# Redesigning a nanobody against a DUF5388 domain-containing protein

The target, a DUF5388 domain-containing protein from Lactobacillaceae: MSISSLNESNKTKSKQIDGVTFDTTLRIDNHLKNFMKAMVILGYSSTQQNGLAQLQKTFFESLTESEQNTLTTQIQTLETGDANKVKSK

The starting nanobody, numbered sequentially along its chain: QVQLVESGGGLVQVGGSLRLSCVVSGSTFRLIYIGWYRQAPGKRREMVADIFNYDVTSYAGSVKGRFTISRDNAKKTSYLQMNNVKPEDTGVYYCRLPLGGTYWGQGTQVTVSS

Backbone model:
């Protein structure tokens, strides 16, 4: 499941190849949520979603090259699945 | 199959600007990560800048404030804007894509002249 970003605006029609984007939810408890809020309060991120994107980057950077390859492949598989579900209905 | 092609290299004066491009072709649906690296003669290849999902970026200390990485996912292209170039920026610039394997382009030469 992809993490949705704020729609900055529809680009030109010729730039629609980044797969599908829609808002979704992730159920987390107040302790993890408060960590995300603190990142925004202290100015480390502009939003909680941006904070999660920054944490994603940090985790990715901690991986070996092989692990990075595996992770990106799995993400691509999930992205493809989302695109297929939207197109089939 | 995935291929990466860098372009935009050449001769540039100290203090000048140059924009490099990396075009990704193949079956990649979404670019998750792309990194720019460089290698000067006799030195190891080093990371210059990278860009992740949601345009989260990192820069080597030696280029921070002078270089800007960006991407256009519709064109499957990453850009490296090089401003205020210095002699130490001379080298072959490569883009890197980890996706099922690590893909590198063939490189584009940047030469900074005084």
């Amino acid at each position: 499941m992809s993490i949705s970003s704020l729609n900055e605006s529809n680009k030109t029609k010729s730039k629609q190849i980044d797969g599908v984007t829609f808002d979704t939810t992730l159920r987390i408890d107040n302790h993890l949520k408060n960590f995300m809020k603190a990142m925004v309060i202290l100015g480390y991120s502009s939003t909680q979603q941006n904070g999660l994107a920054q944490l994603q980057k940090t985790f990715f950077e901690s991986l070996t090259e092989s692990e990075q390859n595996t992770l990106t492949t799995q993400i691509q598989t999930l992205e493809t699945g989302d695109a297929n579900k939207v197109k089939s209905k | 199959q995935v291929q990466l092609v860098e372009s935009g290299g050449g001769l540039v004066q100290v203090g000048g600007s140059l924009r490099l491009s990396c075009v990704v072709s193949g079956s990649t649906f979404r670019l998750i990560y792309i990194g720019w690296y460089r290698q000067a003669p006799g030195k190891r290849r080093e990371m210059v800048a990278d860009i992740f999902n949601y345009d989260v970026t990192s820069y080597a200390g030696s280029v921070k404030g002078r270089f800007t990485i960006s991407r256009d996912n519709a064109k499957k292209t990453s850009y490296l804007q090089m401003n205020n170039v210095k002699p130490e920026d001379t080298g072959v610039y490569y883009c890197r894509l980890p996706l099922g394997g690590t893909y590198w382009g063939q490189g584009t030469q940047v030469t900074v002249s005084s």

All structures and binding effects here are computed rather than measured, so they may be mistaken.

## 1. What happens with tyrosine 33 to valine, tyrosine 54 to leucine and threonine 102 to arginine?

The variant is expected to be a weaker binder, so the starting design remains the current lead. Originally, Tyr33 in CDR1 rests on target Phe60, Tyr54 in CDR2 lies against target Ile3, Ser4, Ser5 and Ala53, and Thr102 in CDR3 hydrogen-bonds to target Glu65 and Asn69. The variant cannot be placed reliably, leaving the responsible substitution unknown.

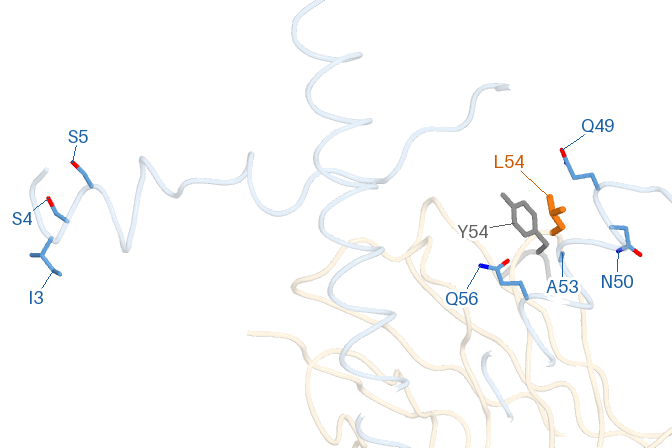
Tyrosine 54 to leucine near target Ile3, Ser4, Ser5 and Ala53, with the old side chain gray, the new one orange and target residues blue. Only one of the repeated predictions is pictured each time, with dashes for its possible hydrogen bonds; the text goes by what most predictions agree on, which may be fewer bonds.

## 2. What does glycine 101 to serine do?

It yields a design expected to be a stronger binder, which becomes the current lead. Either residue at this CDR3 position only grazes target Asn69. However, the backbone hydrogen bond from neighboring Gly100 moves from target Thr73 to Thr72, and framework Lys76 gains a salt bridge with target Asp18. Serine is less flexible than glycine and may help by settling the loop.

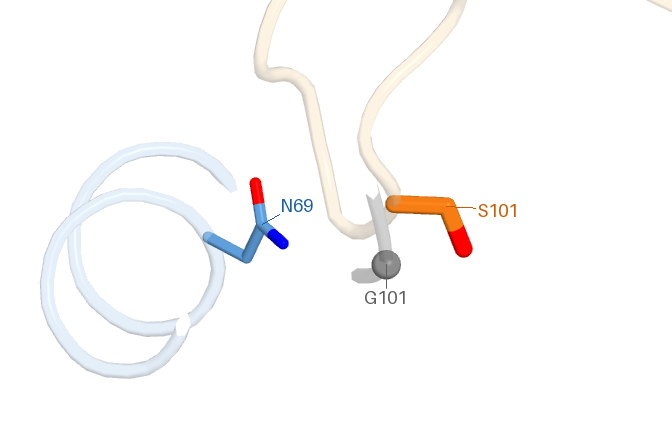
Glycine 101 to serine beside target Asn69.

## 3. How about valine 56 to glutamine, serine 58 to tyrosine and glycine 100 to arginine?

This combination is expected to be a much weaker binder and is dropped. In the current lead, CDR2's Val56 sits against target Ala53, Gln54 and Lys57, Ser58 hydrogen-bonds to target Lys57 and Glu61, and Gly100 bonds to target Thr72. All the replacements are larger, so crowding is plausible, but there is no trustworthy pose to check.

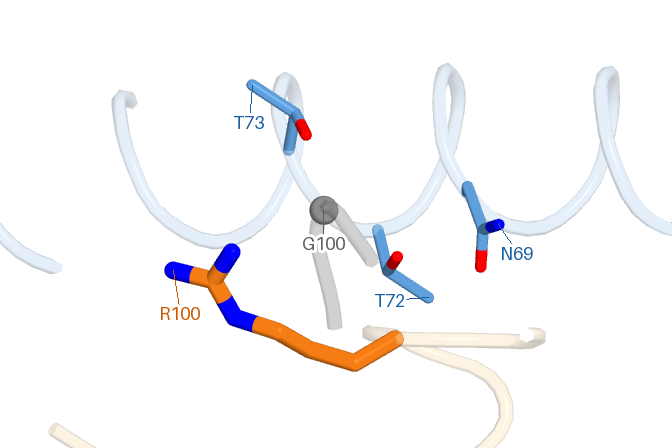
Glycine 100 to arginine, overlaid on the earlier pose near target Asn69, Thr72 and Thr73.

## 4. What comes of serine 27 to glycine and leucine 99 to isoleucine?

Predicted binding is about the same, and the current lead stays. In CDR1, Gly27 brushes target Gln16, where serine had no lasting contact. In CDR3, Ile99 keeps leucine's contact with target Gln76 and adds Thr72. These gains may be offset as the binder's Phe29 leaves target Thr80 and its Lys76 loses the salt bridge.

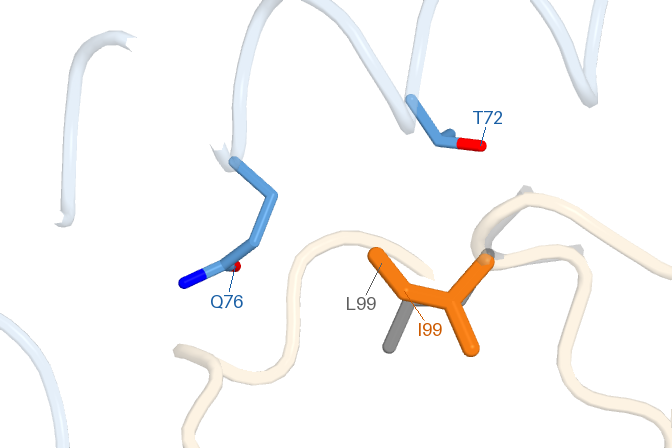
Leucine 99 to isoleucine beside target Thr72 and Gln76.

## 5. What follows from phenylalanine 29 to aspartate?

The result is expected to be a stronger binder and takes over as the current lead. The CDR1 phenylalanine lay across target Gln76, Glu79 and Thr80, while aspartate touches only Gln76. The nanobody shifts, gaining backbone hydrogen bonds from Arg30 to target Gln76 and from Asn53 to target Gln56, though the Lys76 salt bridge and the Gly100 bond go. Removing the bulky ring may let it sit more comfortably.

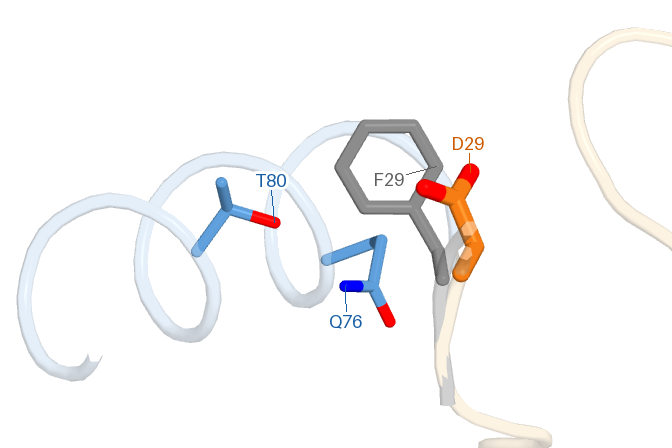
Phenylalanine 29 to aspartate near target Gln76 and Thr80, with the old binder overlaid on the new pose.

## 6. Does arginine 96 to lysine matter?

It is expected to bind about as well as the current lead, which stays. Arg96 in CDR3 hydrogen-bonds to target Gln68, whereas lysine keeps the positive charge but merely skims target Glu65. That hydrogen bond appears dispensable.

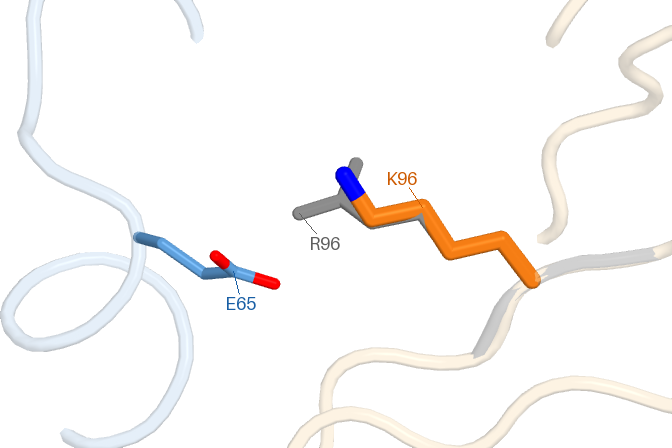
Arginine 96 to lysine near target Glu65, with the old binder overlaid on the new pose.

## 7. What about threonine 28 to isoleucine, aspartate 29 to alanine and arginine 96 to lysine?

Together they give what is expected to be a stronger binder, and all three carry forward. Ile28 leans on target Gln76, where threonine had no stable contact. Ala29 touches target Glu79, and its backbone hydrogen-bonds to target Gln76 and the backbone of Gly19. The salt bridge from binder Lys76 to target Asp18 also returns.

Lys96 made no clear difference alone, so the CDR1 pair is the likelier source. A small, neutral residue may suit a spot near the target's acidic Glu79, but the two contributions cannot be separated.

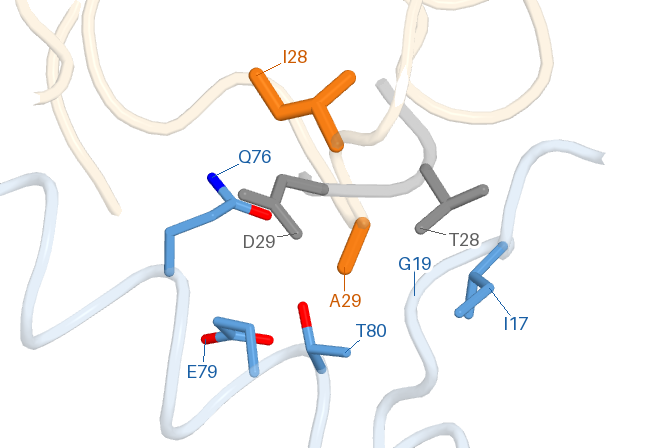
Aspartate 29 to alanine and threonine 28 to isoleucine near target Gly19, Gln76 and Glu79, with the old binder overlaid on the new pose.

## 8. What is the effect of tyrosine 33 to leucine?

A weaker binder is expected, and Tyr33 stays. Leucine still meets target Phe60, but the binder's Ile28 and Ile32 lose their packing on target Gln76, as does Asn53 on target Gln56. A flat aromatic ring against Phe60 may position the surrounding loops better than a branched side chain.

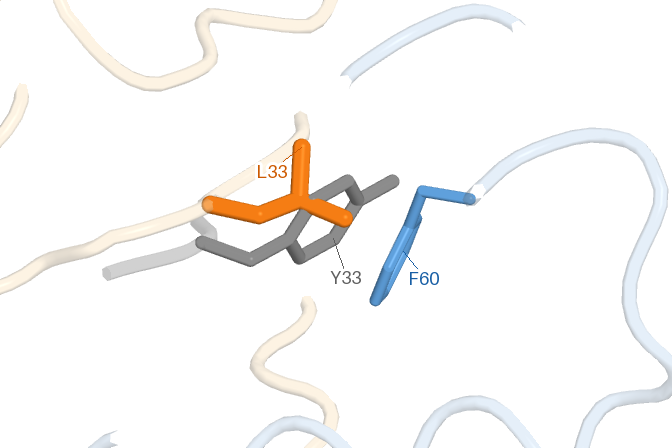
Tyrosine 33 to leucine against target Phe60.

## 9. How do isoleucine 32 to phenylalanine, valine 56 to proline and threonine 102 to aspartate fare?

The expectation is a much weaker binder, so none is kept. In CDR1, Phe32 retains target Ile75 but trades Gln76 for Gln56 and Phe60. Pro56 keeps valine's contacts. Asp102 gives up threonine's hydrogen bonds and puts a negative charge near target Glu65, where repulsion is likely. Salt bridges from Arg30 to target Glu79 and from Asp50 to target Lys57 also vanish, so several causes are possible.

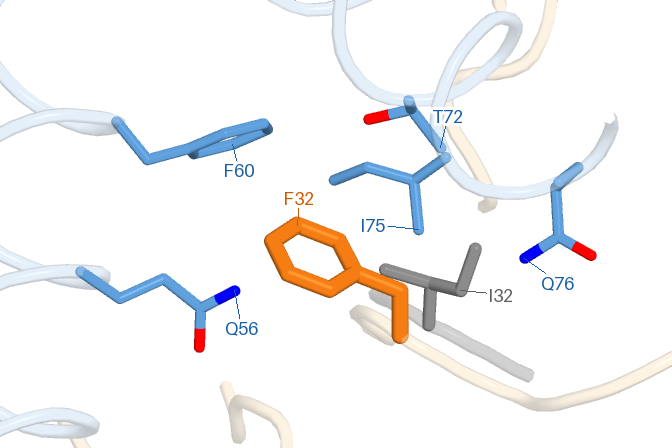
Isoleucine 32 to phenylalanine among target Gln56, Phe60, Ile75 and Gln76.

## 10. What does glycine 100 to tyrosine change?

On its own, it produces a design expected to be a much weaker binder, and glycine stays. Gly100's backbone hydrogen-bonds to target Thr73 and to the backbone of target Asn69. Tyrosine lies against Thr73 but makes neither bond. Having no side chain probably lets this part of CDR3 approach the target helix closely.

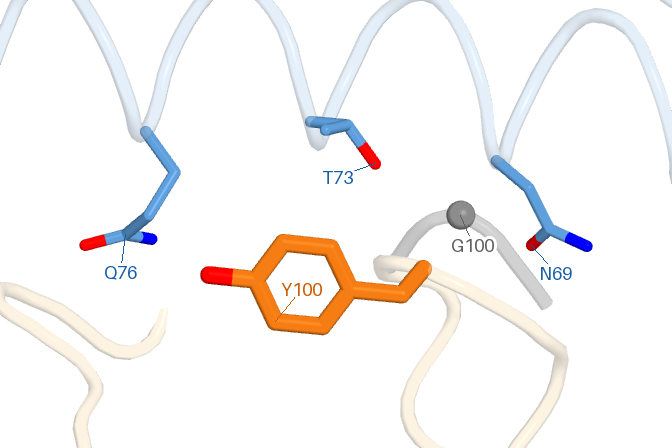
Glycine 100 to tyrosine near target Asn69, Thr73 and Gln76.

## 11. And glycine 26 to glutamate with isoleucine 32 to valine?

The pair is expected to make a weaker binder and is set aside. In CDR1, Glu26 loses glycine's faint contact with target Gln16. The shorter Val32 holds target Ile75 but no longer reaches Gln76, and the Arg30 salt bridge to target Glu79 disappears. Either substitution could be responsible.

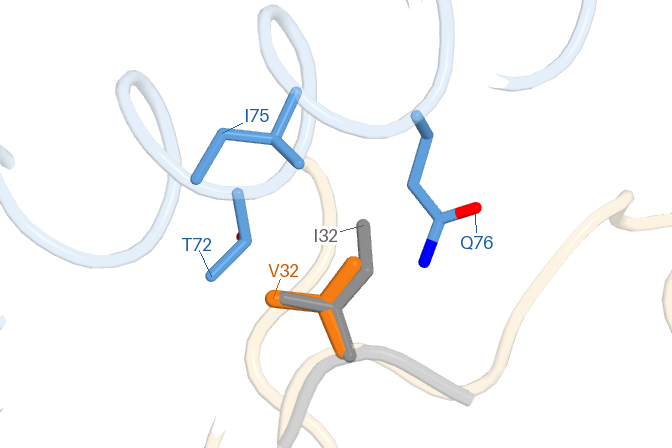
Isoleucine 32 to valine near target Thr72, Ile75 and Gln76.

## 12. Where do isoleucine 28 to arginine and alanine 29 to methionine take the design?

They take it to what is expected to be a much weaker binder, leaving the current lead in place. Arg28 touches target Gln16 instead of Gln76. Met29 rests on target Gln76 but lacks alanine's backbone hydrogen bonds, and neighboring Arg30 loses its own bond to that residue. The longer side chains may hold CDR1 away from the surface.

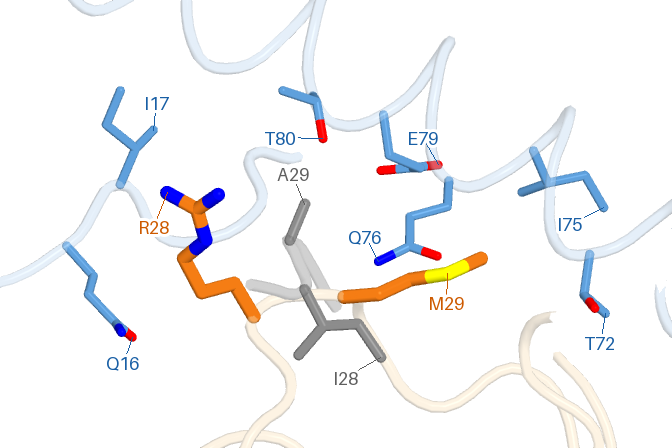
Alanine 29 to methionine and isoleucine 28 to arginine near target Gln16, Gln76 and Glu79.

## 13. What results from serine 27 to tyrosine and asparagine 53 to leucine?

This design is expected to be a stronger binder and becomes the current lead. Where serine made no consistent contact, Tyr27 spans the target's loop residues Lys15, Gln16 and Ile17 and its helical Thr80. Framework Lys76 gains a hydrogen bond to the target's Ile17 backbone. In CDR2, Leu53 gives up asparagine's bond to target Gln56 and only lightly touches Ala53, Gln56 and Ile75. The ring's broad packing is an appealing explanation, though this round does not isolate it.

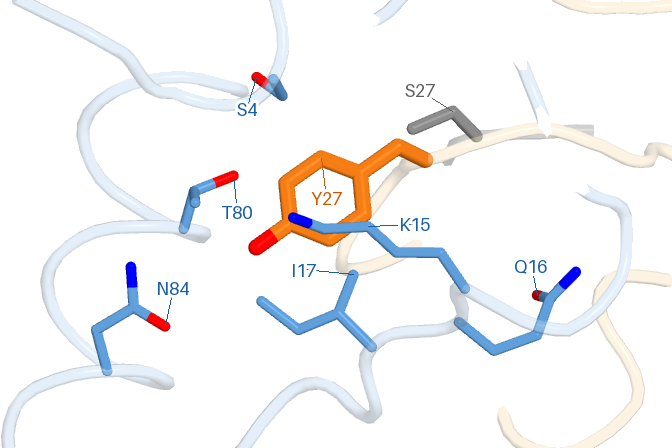
Serine 27 to tyrosine among target Lys15, Gln16, Ile17 and Thr80.

## 14. What happens with isoleucine 32 to methionine, valine 56 to glutamine and threonine 102 to histidine?

A much weaker binder is expected, and the substitutions are discarded. In the current lead, Ile32 nestles against target Thr72, Ile75 and Gln76, Val56 covers target Ala53, Gln54 and Lys57, and Thr102 bonds to target Glu65 and Asn69. Compact, branched side chains may fit these sites best, but the variant has no dependable pose to show why it suffers.

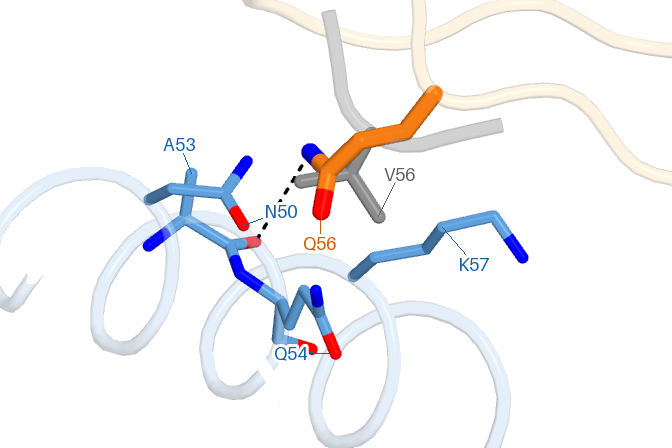
Valine 56 to glutamine near target Ala53, Gln54 and Lys57.

## 15. How about phenylalanine 52 to glycine and serine 58 to leucine?

The variant is expected to be a much weaker binder, so the current lead holds. Phe52 in CDR2 covers target Gln56, Lys57 and Phe60, while glycine scarcely reaches Lys57. Leu58 cannot make serine's hydrogen bond to target Lys57. The binder's Tyr33 picks up contacts with target Gln56 and Thr72, but these apparently do not compensate.

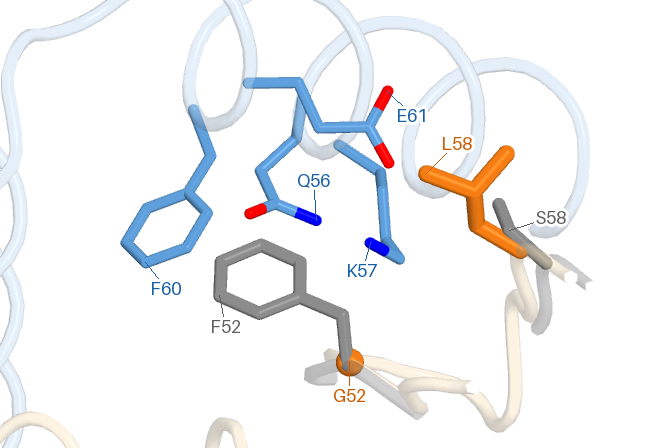
Phenylalanine 52 to glycine and serine 58 to leucine near target Gln56, Lys57, Phe60 and Glu61.

## 16. Does leucine 53 to glycine make a difference?

It is expected to give a weaker binder, and Leu53 is retained. Leucine's light contacts disappear, Ile32 loses target Thr72, and Tyr54 loses target Asn50. Glycine may leave CDR2 too flexible, which suggests that even a residue with little direct contact can support its neighbors.

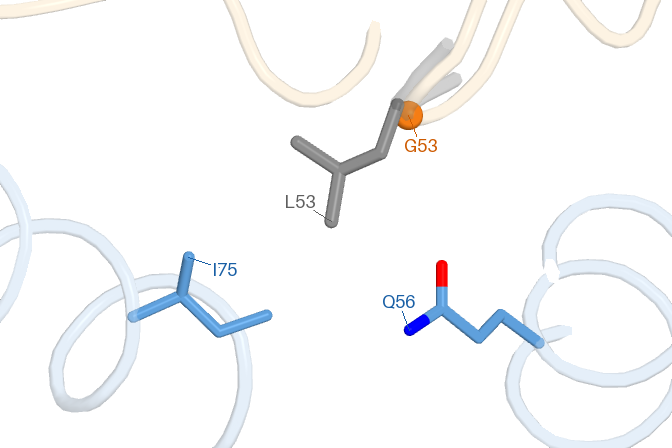
Leucine 53 to glycine near target Gln56 and Ile75.

## 17. What comes of tyrosine 27 to phenylalanine, isoleucine 32 to proline and glycine 100 to threonine?

These add up to a design expected to be a weaker binder, which is not kept. Phe27 abandons tyrosine's contacts and just grazes target Gln76. Pro32 keeps target Thr72 and Ile75 but loses Gln76, while Thr100 keeps the bond to target Thr73 but loses the one to Asn69. Backbone bonds from Ala29 and Arg30 to target Gln76 also go, so the loss cannot be pinned on the missing tyrosine hydroxyl.

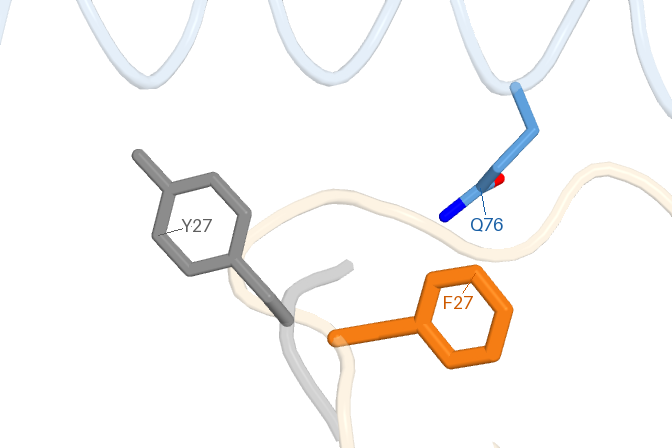
Tyrosine 27 to phenylalanine near target Gln76, with the old binder overlaid on the new pose.

## 18. What does isoleucine 32 to valine do alone?

It too is expected to be a weaker binder, and Ile32 stays. Valine keeps target Ile75 but falls short of Thr72 and Gln76, and the binder's Leu99 also loses target Thr72. Isoleucine's extra carbon seems to help fill the space against this helix.

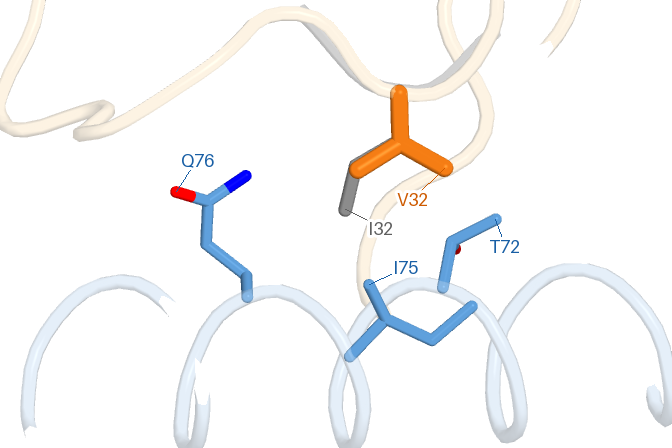
Isoleucine 32 to valine beside target Thr72, Ile75 and Gln76.

## 19. What about leucine 99 to serine and glycine 100 to arginine?

The outcome is expected to be a weaker binder, so the current lead is unchanged. Small, polar Ser99 replaces leucine's packing on target Thr72 and Gln76 with glancing contacts. Arg100 bonds to and rests on target Thr73 but loses the backbone bond to Asn69, as tyrosine and threonine did. Both changes may contribute.

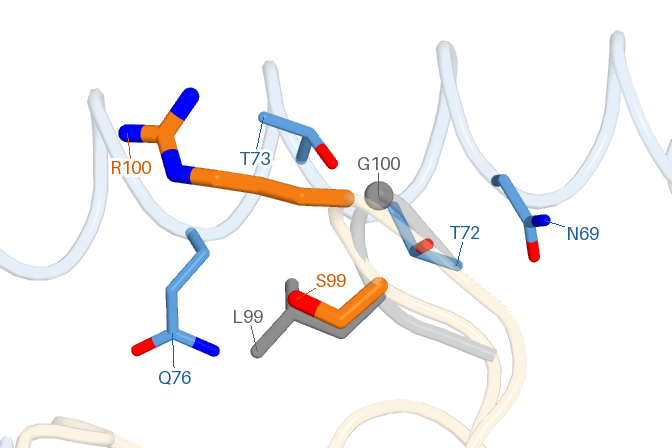
Leucine 99 to serine and glycine 100 to arginine near target Asn69, Thr72, Thr73 and Gln76.

## What does this target want from a binder?

The best design comes from round 13 and carries Tyr27, Ile28, Ala29, Leu53, Lys96 and Ser101. Its modelled interface is confident, and it is expected to be a much stronger binder than the starting nanobody.

Its sequence: QVQLVESGGGLVQVGGSLRLSCVVSGYIARLIYIGWYRQAPGKRREMVADIFLYDVTSYAGSVKGRFTISRDNAKKTSYLQMNNVKPEDTGVYYCKLPLGSTYWGQGTQVTVSS

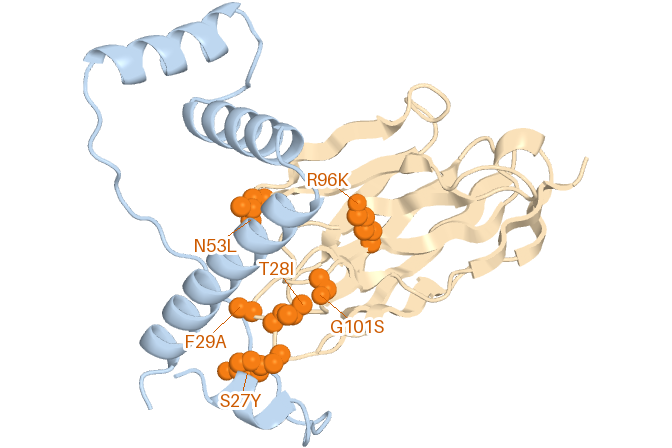
The final complex, with the target pale blue, the binder pale orange and side chains that differ from the start as orange spheres.

In CDR1, the predictions favor tyrosine at 27 spanning the target's Lys15–Ile17 loop and Thr80, and isoleucine at 28 against target Gln76. A small residue at 29 accompanies backbone bonds to target Gly19 and Gln76. Position 32 prefers isoleucine against target Thr72, Ile75 and Gln76, and 33 prefers tyrosine against target Phe60.

In CDR2, the favored design has aromatic Phe52 on target Gln56, Lys57 and Phe60, with Tyr54 and compact Val56 around target Ala53. Asp50 and Ser58 give target Lys57 charged and polar partners, and leucine is preferred to glycine at 53.

In CDR3, the predictions favor a hydrophobic residue at 99 against target Thr72 and Gln76, glycine at 100 for backbone bonding, and serine at 101. Thr102 bonds to target Glu65 and Asn69, while 96 accepts arginine or lysine.

The clearest things to avoid are a bulky side chain at 100, shortening Ile32, leucine in place of Tyr33, and glycine at 53. Long side chains at 28 and 29, replacements at 52, 54, 56 and 58, and a negative charge near target Glu65 also look unfavorable, though that evidence comes from combined substitutions.